User: How does an antibody grip a site where arginines and lysines surround a few nonpolar side chains? The target is an excisionase from Providencia: MTLDNAYMTTKDVCEHLRISSRTLDRRRKRAVLPFPEPDCSYQGSENRWFKYKVLEWQTKDSELSKASRK

The starting antibody Fv is: VH: QVQLQESGPGLVKPSETLSLTCTVSGGSLSNYLWSWIRQPPGKGLEWIGYILPGISTNYNPSLKSRVTISVDTAKNQFSLNLNSVTAADTAVYYCARAEYDMDDYGDAPFWMDVWGQGTPVTVSS VL: DIVMTQSPLSLPVTPGEPASMSCRSSQSLLTLAGKNVVDWYLQKPGQSPQLLIYLASNRASGVSDRFSGSGSGTNFTLKISRVEAEDVGVYYCMQSYESPATFGPGTKVDIK

Folding the sequences together gives this model.
């Protein structure tokens, strides 16, 4: 597996996952499989995540969502 | 019938590691949050965290630097390790199974539907 | 962290009569899907907690229909329609809306 260290902004994450920023905020704050903390977050700048972390989380979230539906 | 039973030493010296095991009988570890909760003497409940086997762990930030929750699927057990204990860690420790309900809008509430009997742990010199 | 508070902290009750207790959260527990993320547990003397109500109003399996939960947003109520001696114990509310999950301080129910 090649690690993708490109950054994703909040907008990039929402577009990739096809969700609203409110939905992302909820996924970040929930206790069950929370969306990862940003890898880079400076005062006054937008949060950024390494793409490979977003993809890794997405895989786990998909598995968990399927299990929850039965 | 799913049943949970805590085991481990009841006395731990300060600065040492508290290690507890929960044995699960009557069911699989799959697709549940296997949780630890504690209750100091005469006080309320504090959520420690959970393991969702093969997927994630999540810990109370107040304990995160000292806690590890792990699973042993071969033994149908999950465990709590709490490092560097102090008298403040004296409590009854409960293991619990939690169901969760993920929705399409980003929330995933959970609740503990099966609890162990609890095991008292004292941290004392 | 979301702070959960409970009122009253001590609730003397008479068998056969109704009882009511409340739980309040420092922020709304209402999800975008319209669910209120609060659960109620009873801890009888000398026992581990047991689930009574999940998602504000759903009774757990095997729980008497004397128990009901209601409320929305930040204010939630647990009611016992007719108190029995076996209902003695401490009632805790819990939220799992945000990490960490947190419990209220409990309402201690005693026979008076």
């Amino acid at each position: 597996m090649t690690l993708d260290n490109a950054y994703m902004t909040t907008k990039d994450v929402c577009e990739h996952l096809r969700i609203s920023s409110r939905t992302l905020d909820r996924r970040r704050k929930r206790a069950v499989l929370p969306f990862p903390e940003p890898d880079c977050s400076y005062q006054g700048s937008e949060n950024r995540w390494f793409k490979y972390k977003v993809l890794e989380w997405q895989t786990k979230d998909s598995e968990l969502s399927k299990a929850s539906r039965k | 019938q799913v049943q949970l039973q805590e085991s481990g030493p009841g006395l731990v010296k300060p600065s040492e590691t508290l290690s507890l095991t929960c044995t699960v009988s009557g069911g699989s570890l799959s697709n549940y949050l296997w949780s630890w909760i504690r209750q100091p003497p005469g006080k309320g409940l504090e959520w420690i965290g959970y393991i969702l086997p093969g997927i994630s762990t999540n810990y109370n930030p107040s304990l995160k630097s000292r806690v590890t929750i792990s699973v042993d699927t071969a033994k149908n057990q999950f465990s709590l390790n709490l490092n560097s204990v102090t008298a403040a860690d004296t409590a009854v420790y409960y293991c619990a199974r939690a169901e969760y309900d993920m929705d399409d809008y980003g929330d995933a509430p959970f609740w503990m539907d099966v609890w162990g009997q609890g095991t008292p742990v004292t941290v004392s010199s | 962290d979301i702070v959960m508070t409970q009122s009253p902290l001590s609730l003397p009750v008479t068998p056969g009569e109704p009882a009511s207790m409340s739980c309040r959260s420092s922020q709304s527990l209402l999800t975008l899907a319209g669910k209120n993320v609060v659960d109620w547990y009873l801890q009888k003397p000398g026992q581990s907690p047991q689930l009574l109500i999940y998602l504000a109003s759903n009774r757990a399996s095997g729980v008497s229909d004397r128990f009901s939960g209601s409320g929305s947003g930040t204010n939630f109520t647990l009611k016992i329609s007719r108190v029995e001696a076996e209902d003695v114990g401490v009632y805790y509310c819990m939220q799992s809306y945000e990490s960490p999950a947190t419990f209220g301080p409990g309402t201690k129910v005693d026979i008076k």

Reply: It must accommodate the charges while covering the nonpolar surface. All structures and binding effects here are computed, not measured. H: and L: mark the antibody's heavy and light chains, each numbered sequentially; unprefixed residues are the target's.

User: H:Phe110, in CDR-H3, rests against Ala31 and Val32. Does mutating it to Tyr make predicted binding less effective?

Reply: Yes, far less effective. Tyr keeps Ala31 but loses Val32, as does H:Tyr50. The added hydroxyl probably suits this nonpolar loop patch poorly.

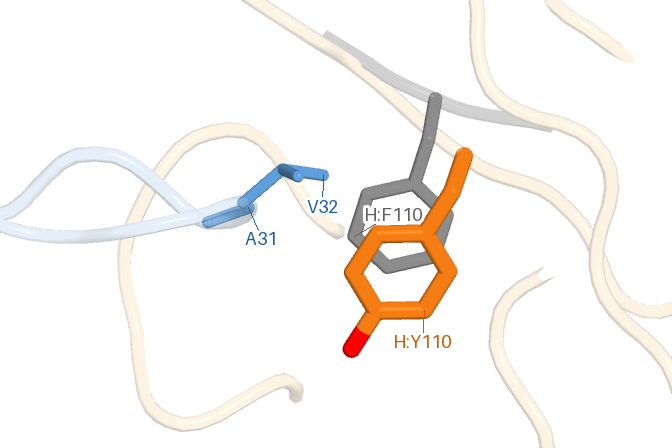
H:Phe110 to Tyr beside Ala31 and Val32, with the old side chain gray, the new orange and the target blue. Throughout, dashed lines are the polar contacts of just the one model drawn; the text goes by what most predictions agree on, which may be fewer bonds.

User: H:Asn58 hydrogen-bonds to Ala31's backbone and contacts Pro34, while H:Gly106 skims Thr23 and nearby arginines. Is H:Asn58 to Asp with H:Gly106 to Glu a predicted upgrade?

Reply: No, a large downgrade. Glu bonds to Thr23, but Asp loses the Ala31 bond, plausibly because it cannot donate hydrogen as an amide does.

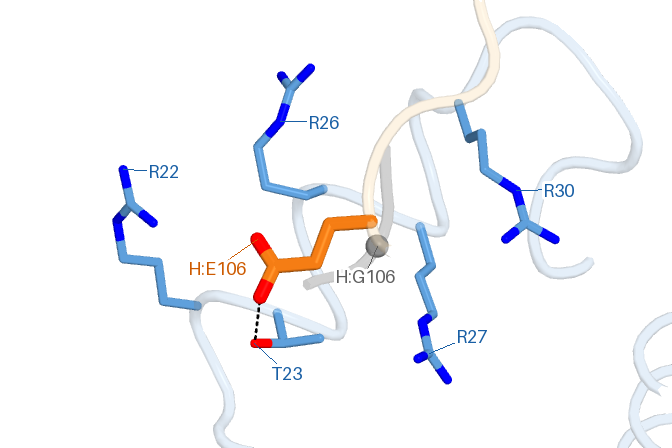
H:Gly106 to Glu near Thr23, Arg26, Arg27 and Arg30.

User: H:Tyr105 only grazes Thr23 and Arg26. Does changing it to Ser give the target a stronger predicted partner?

Reply: No, an equivalent one. Ser is just as peripheral, so the ring seems to contribute little.

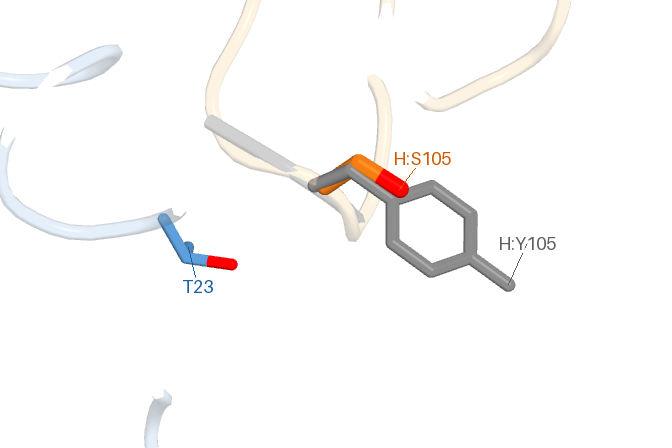
H:Tyr105 to Ser near Thr23.

User: H:Ala108 sits against Val32. Is modelled binding preserved, improved or reduced following H:Ala108 to Ser?

Reply: Greatly reduced. Ser adds Arg30 contact and bonds to the Ala31 and Val32 backbone, but H:Tyr50, H:Asn58 and H:Asp107 each lose packing. A polar group here may unsettle the surrounding fit.

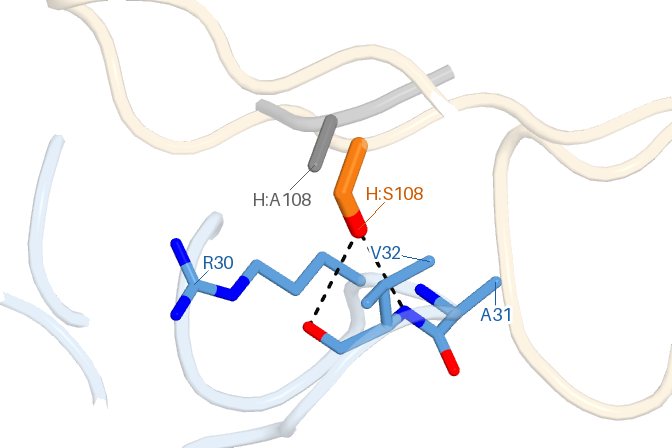
H:Ala108 to Ser beside Arg30, Ala31 and Val32.

User: Does H:Gly106 to Glu alone, where glycine skims Thr23 and the arginines, make predicted binding less effective?

Reply: Yes, less effective. Glu forms no salt bridge, and the loop may need glycine's flexibility. The earlier pair fares worse still, suggesting that H:Asn58 to Asp carries its own cost.

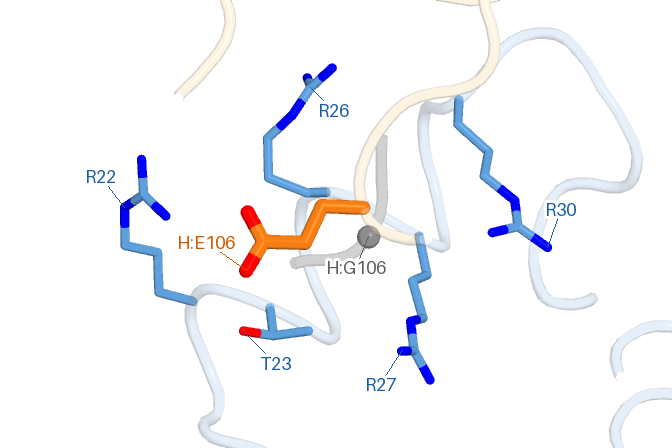
H:Gly106 to Glu near Arg22, Thr23, Arg26, Arg27 and Arg30.

User: H:Ser56 brushes the target's Leu33, and L:Tyr97 lies against Arg26, bonding through its own backbone. Is H:Ser56 to Val with L:Tyr97 to Phe a predicted upgrade?

Reply: No, a downgrade. Phe keeps both Arg26 interactions and Val reaches Leu33, but H:Ile55 loses Leu33, while H:Leu33 and H:Tyr50 lose Val32. Val may crowd its neighbours, though neither mutation is tested alone.

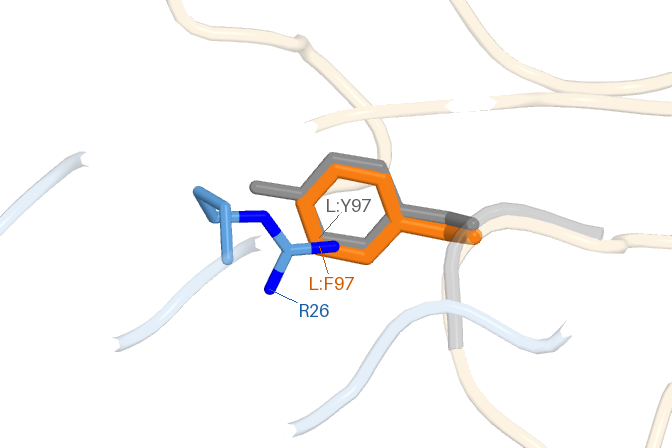
L:Tyr97 to Phe beside Arg26.

User: H:Asp101 has no lasting target contact. Does mutating it to Leu make a stronger predicted partner?

Reply: Yes, a stronger one, and this mutant becomes the running best. Leu merely grazes Ser68 and Arg69, but H:Met102 gains Ser65 and H:Ser56 bonds to Leu33's backbone. The benefit may be indirect, through the shape of CDR-H3.

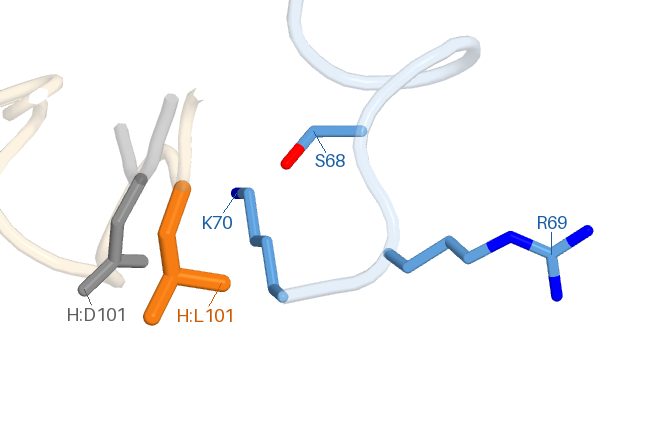
H:Asp101 to Leu near Ser68, Arg69 and Lys70.

User: H:Ile55's backbone bonds to Lys60, and H:Tyr100 leans on Leu64. Is modelled binding preserved, improved or reduced following H:Ile55 to Val with H:Tyr100 to Gly?

Reply: Reduced. Val keeps the Lys60 bond, whereas Gly makes no stable contact. Losing the ring against Leu64 is the likelier cause, though the pairing leaves that open.

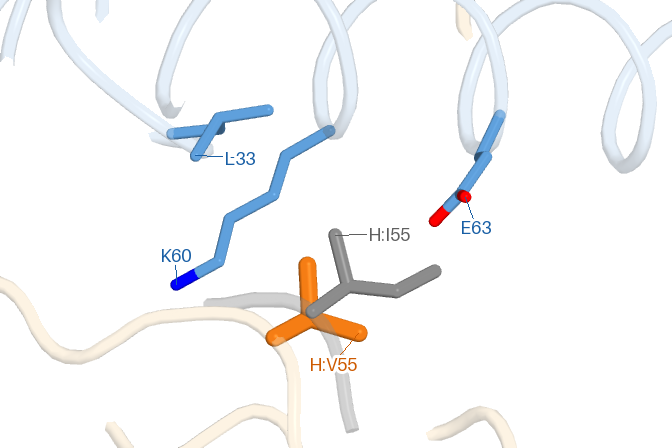
H:Ile55 to Val near Leu33, Lys60 and Glu63.

User: L:Glu98 forms a salt bridge with Arg26 and contacts Lys29. Does changing it to Trp, with H:Tyr100 to Ser at the Leu64 contact, make predicted binding less effective?

Reply: Yes, less effective. Trp lies against Arg26 and Lys29 without pairing charges, and Ser loses Leu64. Either loss could be responsible.

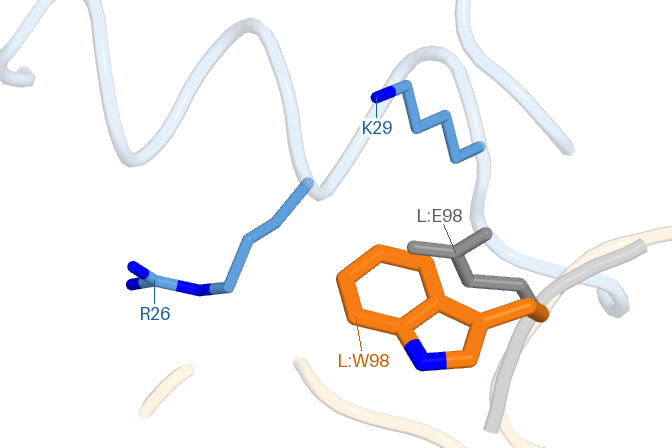
L:Glu98 to Trp beside Arg26 and Lys29.

User: H:Met102 contacts Leu64 and Ser65, and its backbone bonds to Ser68. Is H:Met102 to Gln a predicted upgrade?

Reply: Yes, an upgrade, and it joins H:Leu101 in the running best. Gln keeps those contacts and adds hydrogen bonds to Asp61 and Ser65's backbone. It may fit this partly polar helix face better than Met.

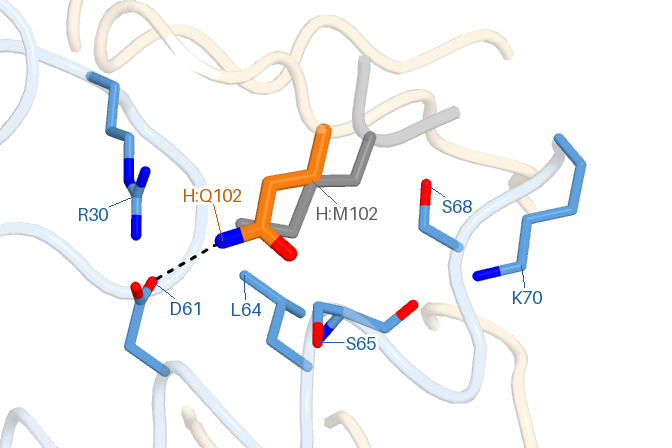
H:Met102 to Gln near Asp61, Leu64, Ser65 and Ser68.

User: H:Asp107 lies against Arg26 in a salt bridge. Does replacing it with Gly make a stronger predicted partner?

Reply: No, an equivalent one, although the bridge disappears. Perhaps that charge pair gains little over contact with water, or L:Glu98 suffices for Arg26.

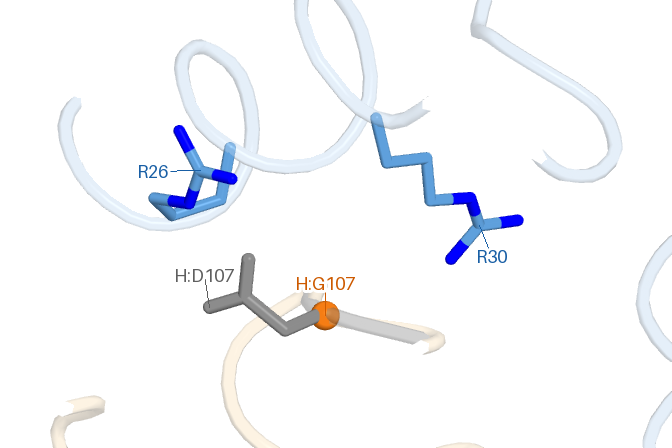
H:Asp107 to Gly near Arg26 and Arg30.

User: H:Tyr50 covers Val32 and bonds to Leu33's backbone, while H:Glu99 pairs with Arg69. Is modelled binding preserved, improved or reduced following H:Tyr50 to Asn with H:Glu99 to Gly?

Reply: Preserved, so the running best stands. Both new residues hardly reach the target. H:Asn58 now settles against Ala31 and Val32, which may compensate.

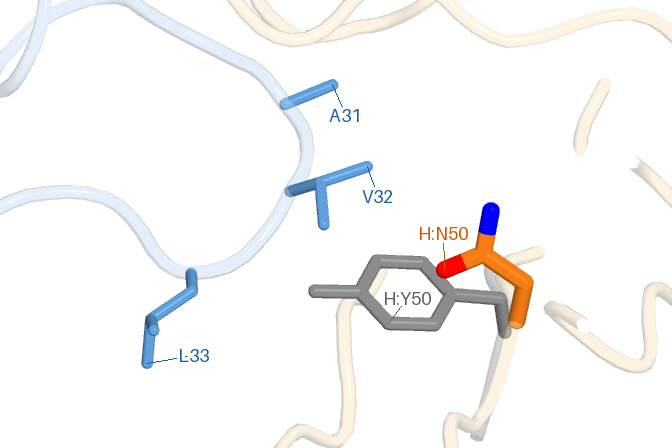
H:Tyr50 to Asn near Ala31, Val32 and Leu33.

User: Does H:Tyr105 to Phe, at that glancing contact with Thr23 and Arg26, make predicted binding less effective?

Reply: No, equally effective. Phe stays marginal too, so the hydroxyl looks as dispensable as the ring.

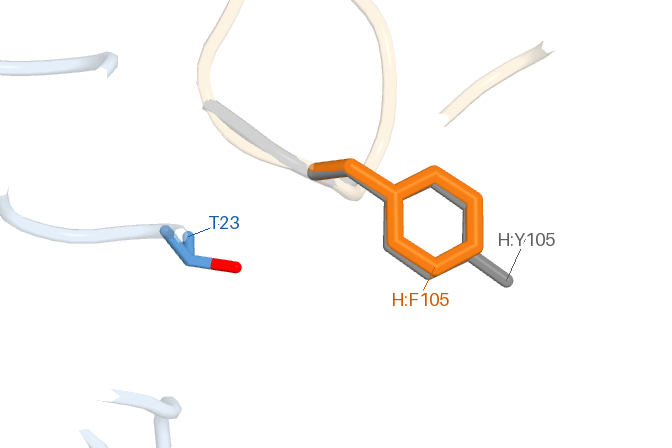
H:Tyr105 to Phe near Thr23.

User: H:Tyr100 now contacts Leu64, Ala67 and Ser68, with bonds to the Leu64, Ser68 and Arg69 backbone. H:Gln102 spans Asp61 to Ser68. Is H:Tyr100 to Phe with H:Gln102 to Tyr a predicted upgrade?

Reply: Yes, an upgrade, and both enter the running best. Phe loses the Leu64 bond but keeps the packing. Tyr retains the Asp61 bond and also packs against that residue, while H:Ile55 gains Leu64 and H:Trp111 gains Arg69. Fuller coverage of the helix may explain it, but neither mutation earns sole credit.

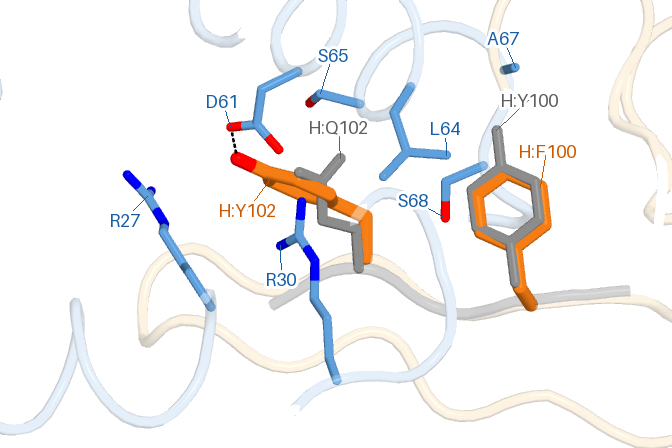
H:Tyr100 to Phe and H:Gln102 to Tyr near Asp61, Leu64, Ser65, Ala67 and Ser68.

User: H:Tyr102 touches Asp61, Leu64 and Ser65. Does changing it to Leu make a stronger predicted partner?

Reply: No, an equivalent one, so Tyr stays. Leu gives up Asp61 but keeps Leu64, Ser65 and the backbone bond to Ser68. The Asp61 bond therefore seems optional here, and hydrogen bonding may not fully explain Gln's earlier gain.

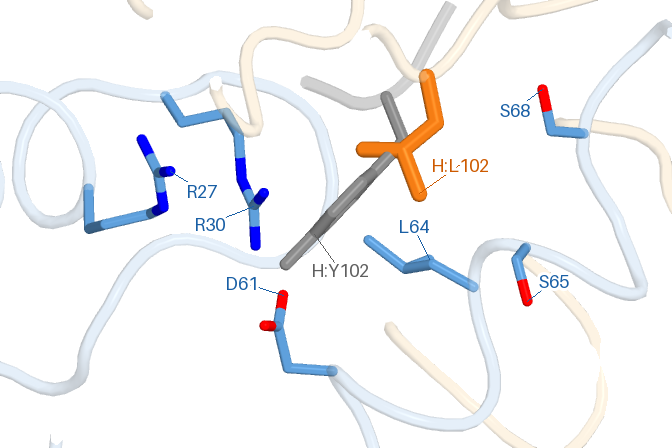
H:Tyr102 to Leu near Asp61, Leu64, Ser65 and Ser68.

User: H:Tyr50 still meets Val32 and Leu33, and H:Tyr105 grazes Thr23 and Arg26. Is modelled binding preserved, improved or reduced following H:Tyr50 to Glu with H:Tyr105 to Ile?

Reply: Reduced. Ile's backbone bonds to Thr23, but Glu hardly reaches Ala31 or Val32, and H:Asn58 loses Pro34. Since H:105 tolerates Ser and Phe, and the H:Asn50 mutant holds up, charge beside the nonpolar loop is the likelier, though unproven, cause.

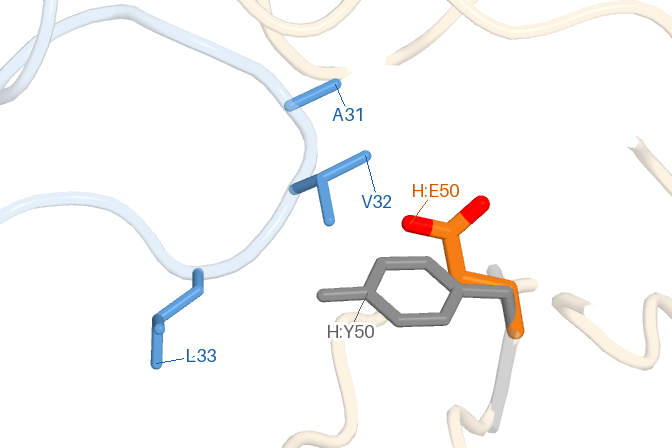
H:Tyr50 to Glu near Ala31, Val32 and Leu33.

User: Which design is best overall?

Reply: The one carrying H:Tyr100 to Phe, H:Asp101 to Leu and H:Met102 to Tyr. It is predicted to bind far better than the start, with a confidently modelled interface: VH: QVQLQESGPGLVKPSETLSLTCTVSGGSLSNYLWSWIRQPPGKGLEWIGYILPGISTNYNPSLKSRVTISVDTAKNQFSLNLNSVTAADTAVYYCARAEFLYDDYGDAPFWMDVWGQGTPVTVSS VL: DIVMTQSPLSLPVTPGEPASMSCRSSQSLLTLAGKNVVDWYLQKPGQSPQLLIYLASNRASGVSDRFSGSGSGTNFTLKISRVEAEDVGVYYCMQSYESPATFGPGTKVDIK

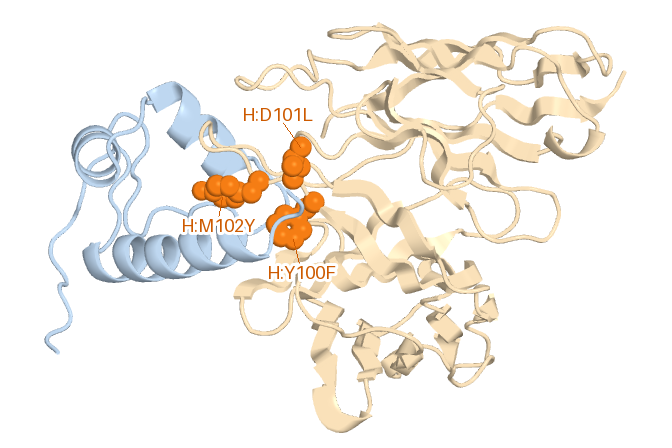
The final complex, with target pale blue, antibody pale orange and side chains that differ from the start as orange spheres.

User: What does this target want from a binder?

Reply: The predictions favor close coverage of two patches. From Asp61 to Arg69, they favor a ring at H:100, Tyr or Leu at H:102 against Leu64 and Ser65, and Leu over Asp at H:101. Around Ala31 and Val32, they favor nonpolar H:Phe110 and H:Ala108, with an amide at H:58 for the target's backbone. L:Tyr97 and L:Glu98 hold Arg26 in the model, though neither is tested alone, while H:105 and H:107 tolerate change.

The predictions argue against hydroxyls at H:108 and H:110, Glu in place of H:Gly106 and, less certainly, acids at H:50 or H:58 and small residues at H:100. Despite the site's positive charge, every mutant that adds an acid is predicted to bind worse.